Mutating a minibinder against a DUF1801 domain-containing protein

Our target is a DUF1801 domain-containing protein, with this sequence: MPEPYRAMGERLHALIMGAALALQPALWYGMPAYRKDGAVVMFFRADEYMTFGLTEKANLALEEDAPHQLRPSSWFFNTLDEATEAALEAIVRRAAS

We start from this minibinder: SNRDYKMLMLSKKEEKKLKKKLKGKDEKTFKKIVKKFLSKKTGKKVKSLELLEDEEPPSPDYKNYYVQAEFEDGTKYMLTNLSNQ

Co-folded model of the target and the binder:
Amino acid sequence: MPEPYRAMGERLHALIMGAALALQPALWYGMPAYRKDGAVVMFFRADEYMTFGLTEKANLALEEDAPHQLRPSSWFFNTLDEATEAALEAIVRRAAS
Amino acid sequence: SNRDYKMLMLSKKEEKKLKKKLKGKDEKTFKKIVKKFLSKKTGKKVKSLELLEDEEPPSPDYKNYYVQAEFEDGTKYMLTNLSNQ
Repeated sequence: MPEPYRAMGERLHALIMGAALALQPALWYGMPAYRKDGAVVMFFRADEYMTFGLTEKANLALEEDAPHQLRPSSWFFNTLDEATEAALEAIVRRAAS
Repeated sequence: SNRDYKMLMLSKKEEKKLKKKLKGKDEKTFKKIVKKFLSKKTGKKVKSLELLEDEEPPSPDYKNYYVQAEFEDGTKYMLTNLSNQ
């Protein structure tokens, strides 16, 4: 794993734990994961890019006017800049609510 | 609490080396190997170490572990996704 993605994974873990006090760290399908009340609600993978994802047990947002039932649950990124951190923090907070 | 552990992610080289040492080892030996590795990497003495098994592994026959280590100075780290398979 390239050095930037290792450091981003360590920072993402801290961001998740700091944003949502109800979460407990876990391991899920070989990935760092986070449980709320025993259910895995989110996870990440640090590889050649960062993947952050929610499970169906998370509080998933629906687009208010969407003509469909799809709920966005995963994001891919290569850098963890200030704007990306803020967006992920908001997603984590809502998903764990 | 498990919430106090900071994530420690290993380099690709470190992961390969540790995985090779852990292959085929029982849990007691697994813990000894990981304690020794962490002490060398951090320069700190490990006070205690626990293995947390992945409850939903990539396959039913595969065991992987979350490792939680507390050091004598009170620092706490966890390592993800280690296996003896």

Every structure and every effect on binding here comes from computation, not experiment.

We begin on the binder's second strand with Y66W, and the predicted interaction is undisturbed. Tyr66 rests against the target's Ala26 and Leu27, and tryptophan also reaches Pro25. Either aromatic ring seems to suit this patch, so the starting sequence remains the parent, the best design so far and the one we mutate next.

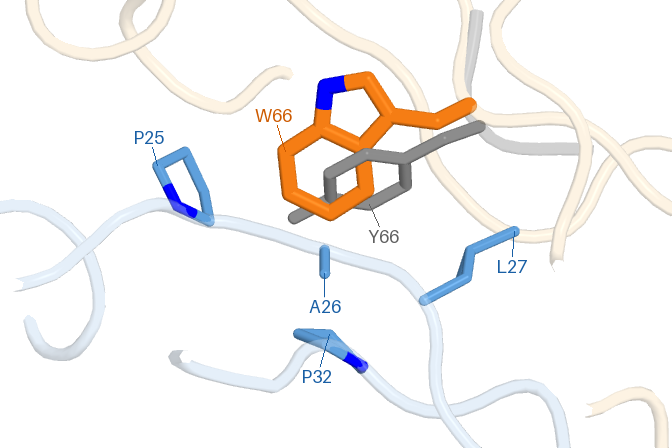
Y66W beside target Pro25, Ala26 and Leu27, with the old side chain gray, the new one orange and target residues blue. These views use one predicted model apiece and draw its polar contacts as dashes; a bond that most other predictions lack is treated as absent in the text.

Per the model, M9R, in the binder's N-terminal loop, probably lowers affinity sharply. Met9 lies against the target's Met1, Arg6, Gly9, Glu10 and Phe44, but with arginine no reliable complex emerges. A positive charge may be unwelcome in this snug site beside Arg6. We keep the parent.

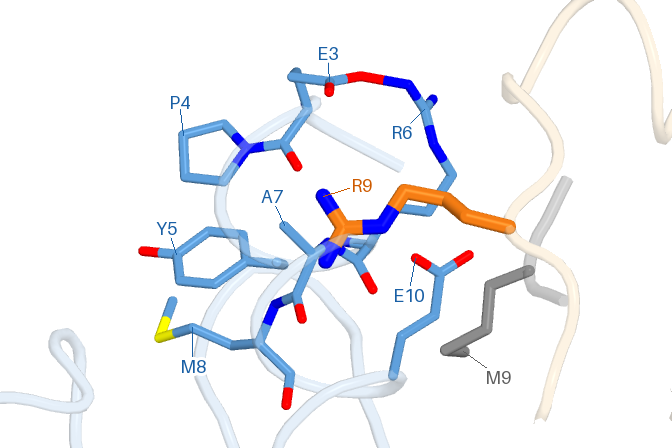
M9R laid onto the earlier design's pose, near target Arg6 and Glu10.

M9L, compared with the parent, is predicted to enhance affinity. Leucine gives up the target's Phe44 but keeps the other neighbors and the backbone hydrogen bond to Glu10. Next door, binder Leu10 gains a backbone hydrogen bond with target Met1. Perhaps the less flexible leucine settles the loop. This becomes the parent.

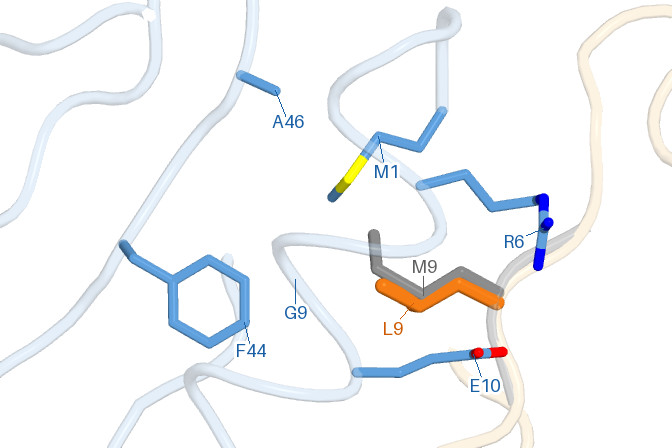
M9L among target Met1, Arg6, Gly9, Glu10 and Phe44.

If T80I goes ahead on the third strand, the model expects the parent to be outperformed. Thr80 touches the target's Leu27, while isoleucine covers Pro32 as well. Trading a hydroxyl for more hydrocarbon plausibly suits these nonpolar partners, and we carry the mutation forward.

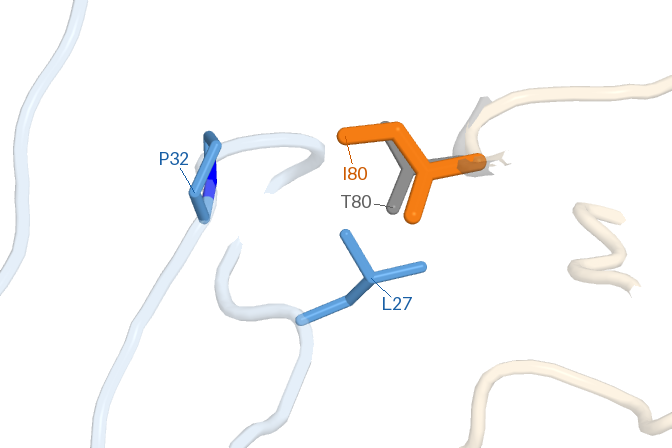
T80I beside target Leu27 and Pro32.

When L8Y/E56D/M78R is introduced into the parent, predicted binding holds steady. Loop position 8 only grazes the target's Glu10, before and after. In the binder's central loop, Asp56 reproduces what glutamate did, packing on target Trp28, bonding to the Tyr29 backbone and forming a salt bridge with Arg35. On the third strand, Arg78 leans on target Pro25, which methionine only brushed. The parent stays.

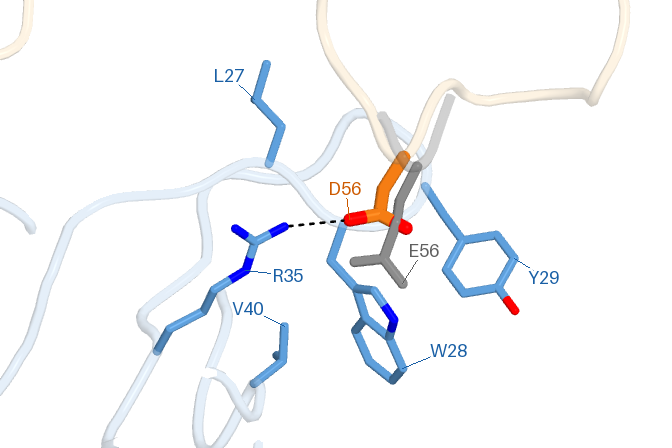
E56D near target Trp28, Tyr29 and Arg35.

Against the parent, P58Q is predicted to give a poorer binder. Pro58, also in the central loop, sits on the target's Tyr29 and Gly30. Glutamine adds a hydrogen bond to the Tyr29 backbone but leaves Gly30. Proline's rigidity and fit may be worth more than that bond, and we keep it.

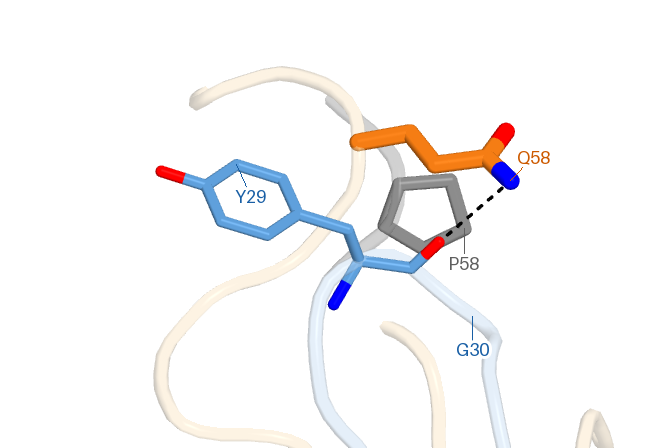
P58Q beside target Tyr29 and Gly30.

With M7L, in the N-terminal loop, the computed interaction is undisturbed. Met7 touches the target's His13 and Pro32, and leucine retains only His13. Reaching Pro32 from here appears dispensable. The parent is unchanged.

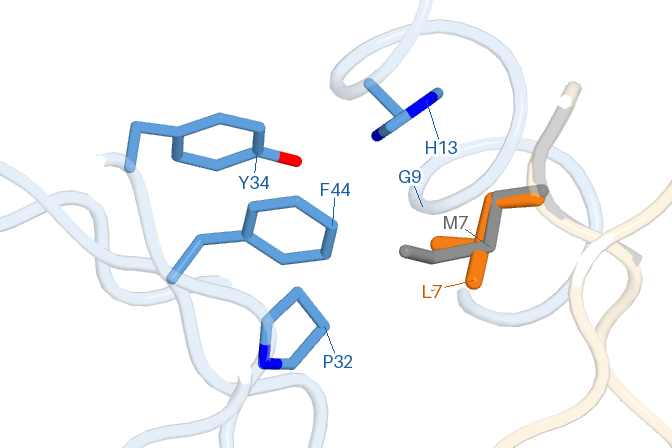
M7L near target His13 and Pro32.

Per the model, M7L/L79V/I80T probably lowers affinity. This time Leu7 touches both His13 and Pro32 on the target, and strand position 79 has no lasting contact with either side chain. Thr80 lets go of target Pro32. Undoing our earlier gain is the natural suspect, although L79V may contribute. We discard the set.

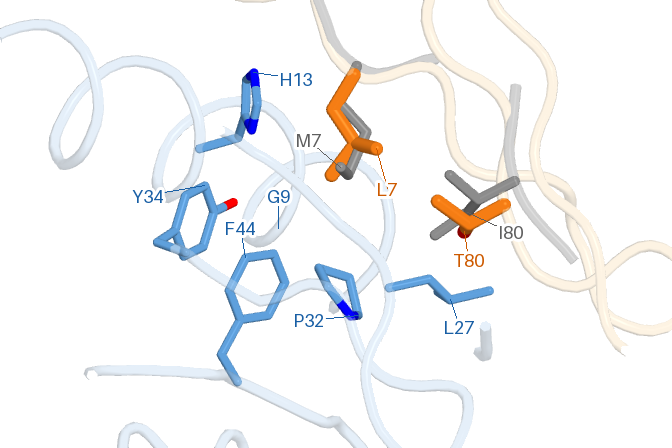
M7L and I80T near target His13, Leu27 and Pro32.

S11T, compared with the parent, is predicted to preserve affinity. Serine and threonine at this loop position both skim the target's Met1, Glu3 and Arg6, so the extra methyl seems to have little to do. The parent stands.

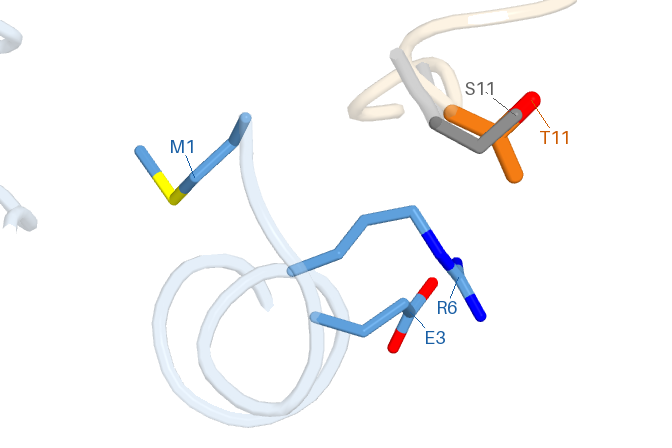
S11T near target Met1, Glu3 and Arg6.

If D54L goes ahead in the central loop, the parent is expected to be by far the better binder. Leucine touches the target's Leu27, just as aspartate does. But binder Glu56 loses its backbone hydrogen bond with target Tyr29, and binder Pro58 comes off Gly30. Aspartate may therefore help shape this loop, and we retain it.

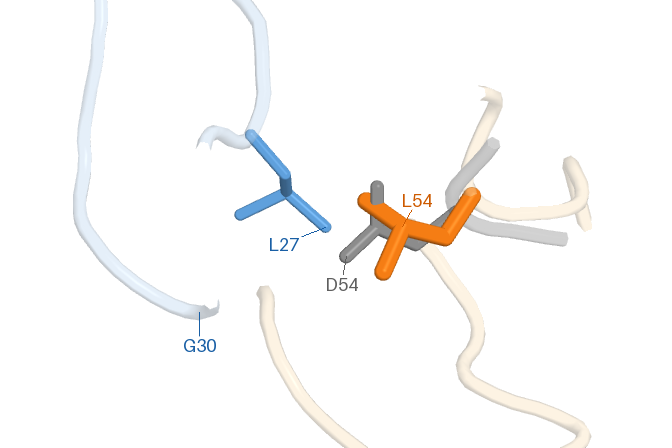
D54L beside target Leu27 and Gly30.

When R3W/M7Y/Y66W is introduced, predicted binding declines steeply, and the model cannot place the binder with confidence. In the parent, Arg3 reaches from the N-terminal loop to hydrogen-bond with the backbone of the target's Met17, Ala20, Leu21 and Leu23. Tryptophan could hardly reproduce that network. Y66W alone was tolerated earlier, which points toward R3W or M7Y without separating them. We keep the parent.

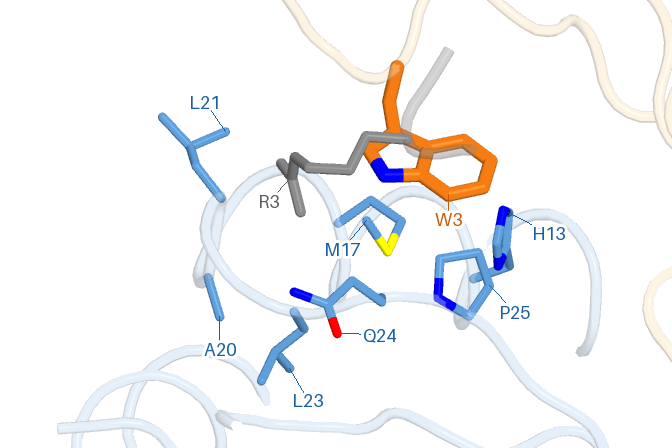
R3W near target Met17, Ala20, Leu21 and Leu23.

Against the parent, L9A is predicted to give a much poorer binder. Alanine keeps the backbone hydrogen bond to the target's Glu10 but loses leucine's contacts with Met1 and Gly9. The site apparently needs filling with a larger nonpolar side chain, so leucine stays.

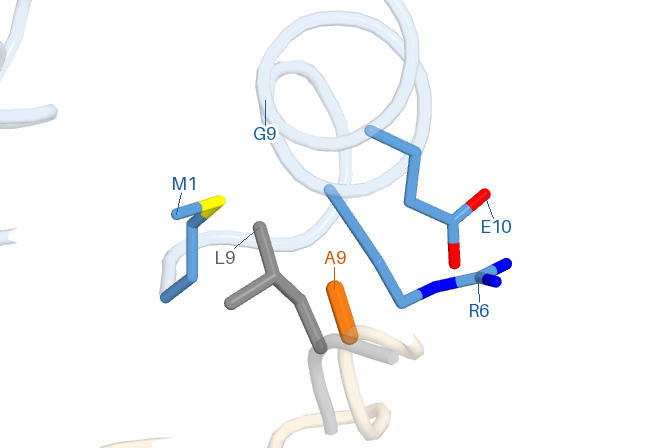
L9A among target Met1, Arg6, Gly9 and Glu10.

Due to R3W/D54A/E56Q, the modelled interaction is severely undermined, and no trustworthy pose is found. These mutations remove the Arg3 side chain that grips the target's backbone, trim Asp54 beside target Leu27, and neutralize the charge that pairs Glu56 with target Arg35. Any of them could be responsible, and none is kept.

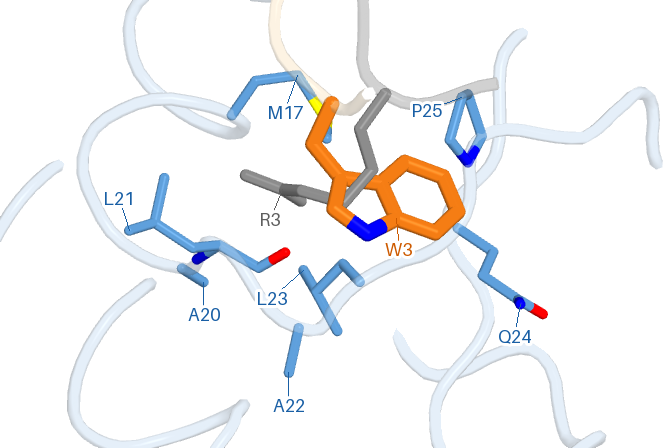
R3W beside the target stretch from Met17 to Pro25.

Per the model, R3S probably lowers affinity a great deal. Serine only brushes the target's Met17 and Leu21, and arginine's hydrogen bonds vanish. Here position 3 is changed alone, so we can see that it matters. Arginine's long reach and multiple donors seem well matched to the backbone carbonyls where a target helix ends. The parent remains.

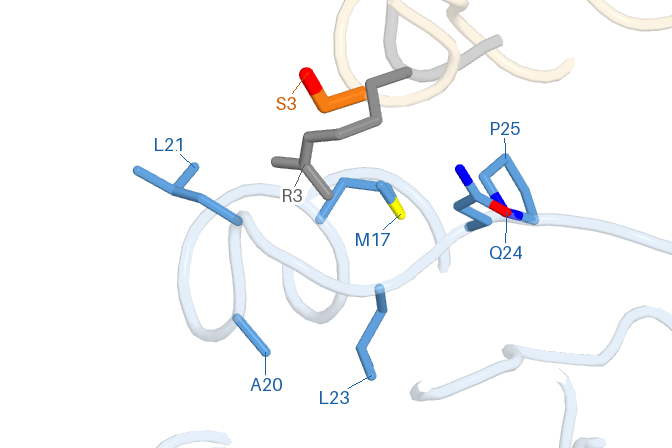
R3S near target Met17, Ala20, Leu21 and Leu23.

Y5W/L9I/K12Y, compared with the parent, is predicted to reduce affinity greatly. In the N-terminal loop, Trp5 keeps tyrosine's backbone hydrogen bond to the target's His13, while Ile9 loses target Met1. On the first helix, Tyr12 drops lysine's contact with target Pro2, and binder Glu15 no longer bonds to Met1. The hold on the target's N-terminus seems to loosen, though we cannot blame any single mutation. We set them all aside.

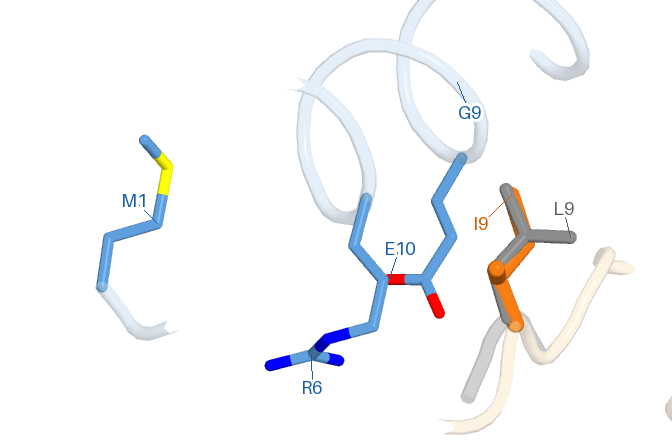
L9I among target Met1, Arg6, Gly9 and Glu10.

If S11W goes ahead, the model makes the parent much the better binder. Tryptophan grazes only the target's Met1, losing serine's light touch on Glu3 and Arg6, and binder Glu15 again loses its bond to Met1. These small changes hardly explain so large a drop, though the ring may be too bulky for the spot. It is not retained.

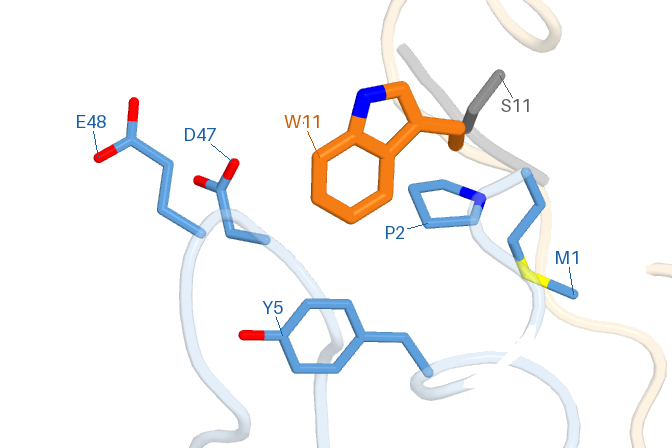
S11W near target Met1 and Pro2, with the old binder laid onto the new pose.

When M7L/S11T/Q68F is introduced into the parent, predicted binding improves. Leu7 keeps the target's His13 but not Pro32, and Thr11 remains peripheral. On the second strand, Gln68 had no lasting contact, whereas phenylalanine packs against target Pro25, a good partner for an aromatic ring. Binder Asp54 also gains a hydrogen bond to the target's Gly30 backbone, and Glu56 trades its Arg35 salt bridge for a hydrogen bond to Trp28. M7L and S11T were each neutral alone, so Q68F is the likeliest contributor, but it has not been tested by itself. All three enter the new parent.

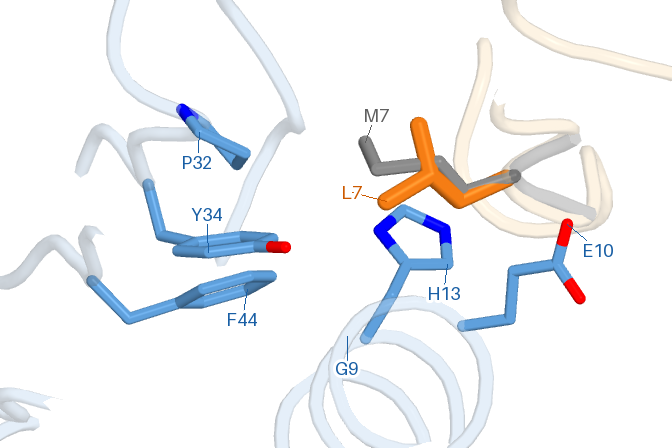
M7L near target Glu10, His13 and Pro32.

Against this parent, L10Y is predicted to give a poorer binder. Leu10, in the N-terminal loop, only skims the target's Arg6, and Tyr10 makes a backbone hydrogen bond with Met1. However, binder Lys41 now lies near the like-charged target Arg6, and binder Asp54 and Glu56 lose their bonds to Gly30 and Trp28. Those shifts may outweigh the gain, and we keep leucine.

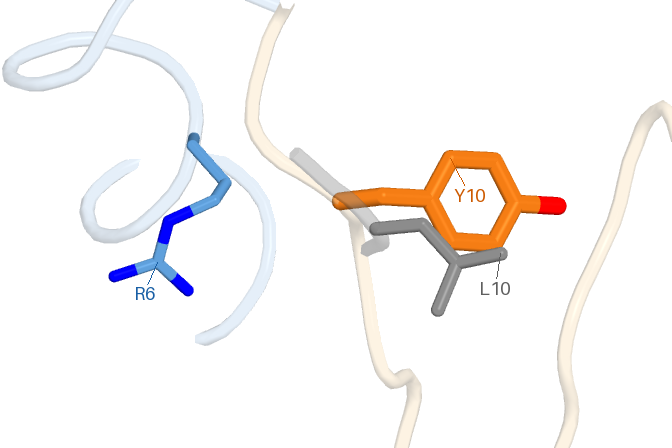
L10Y near target Arg6.

Due to D54V, the predicted interaction is badly undermined. Valine still touches the target's Leu27 but cannot make aspartate's hydrogen bonds to the Tyr29 and Gly30 backbone. Binder Glu56 also loses its packing on Trp28 and Tyr29 and its backbone bond to the latter. As with leucine, a nonpolar residue here seems to unsettle the loop, so the parent stays.

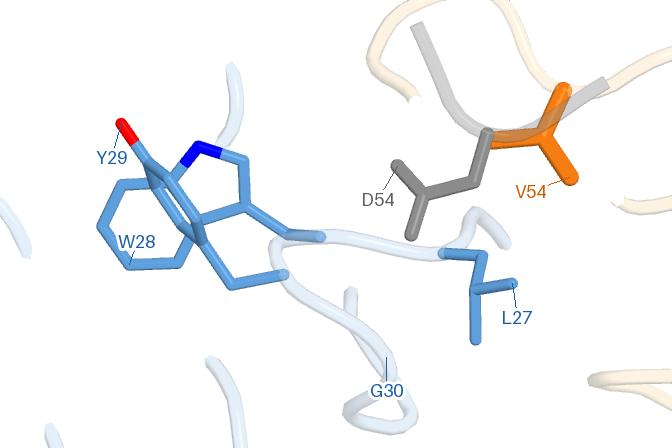
D54V beside target Leu27, Tyr29 and Gly30.

The best design overall carries M7L/M9L/S11T/Q68F/T80I and is predicted to bind far better than the start, with a confidently modelled interface: SNRDYKLLLLTKKEEKKLKKKLKGKDEKTFKKIVKKFLSKKTGKKVKSLELLEDEEPPSPDYKNYYVFAEFEDGTKYMLINLSNQ

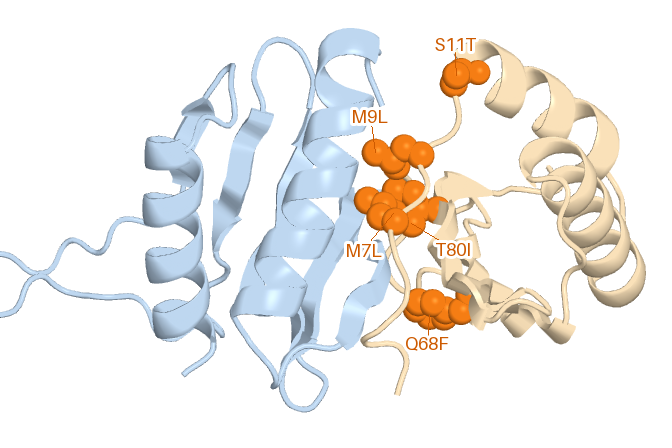
The final complex, with the target pale blue, the binder pale orange and side chains that differ from the start as orange spheres.

So what does this target want? In the binder's N-terminal loop, the predictions favor arginine at position 3, bonding to the target backbone between Met17 and Leu23. They favor leucine at position 9, against target Met1, Arg6, Gly9 and Glu10, with methionine second. Position 7 accepts either of these nonpolar residues, and position 11 does best kept small.

In the central loop, they favor aspartate at 54 and proline at 58, facing the target from Leu27 to Gly30, with an acidic residue at 56 beside Trp28 and Tyr29. On the strands, they favor nonpolar cover for the target's Pro25, Ala26, Leu27 and Pro32: an aromatic ring at 66, isoleucine at 80 and probably phenylalanine at 68.

The predictions argue against shortening Arg3, putting arginine or alanine at 9, adding large rings at 10 or 11, and making position 54 hydrophobic. They also suggest that a new hydrogen bond is a poor trade when it costs the fit of the surrounding loop.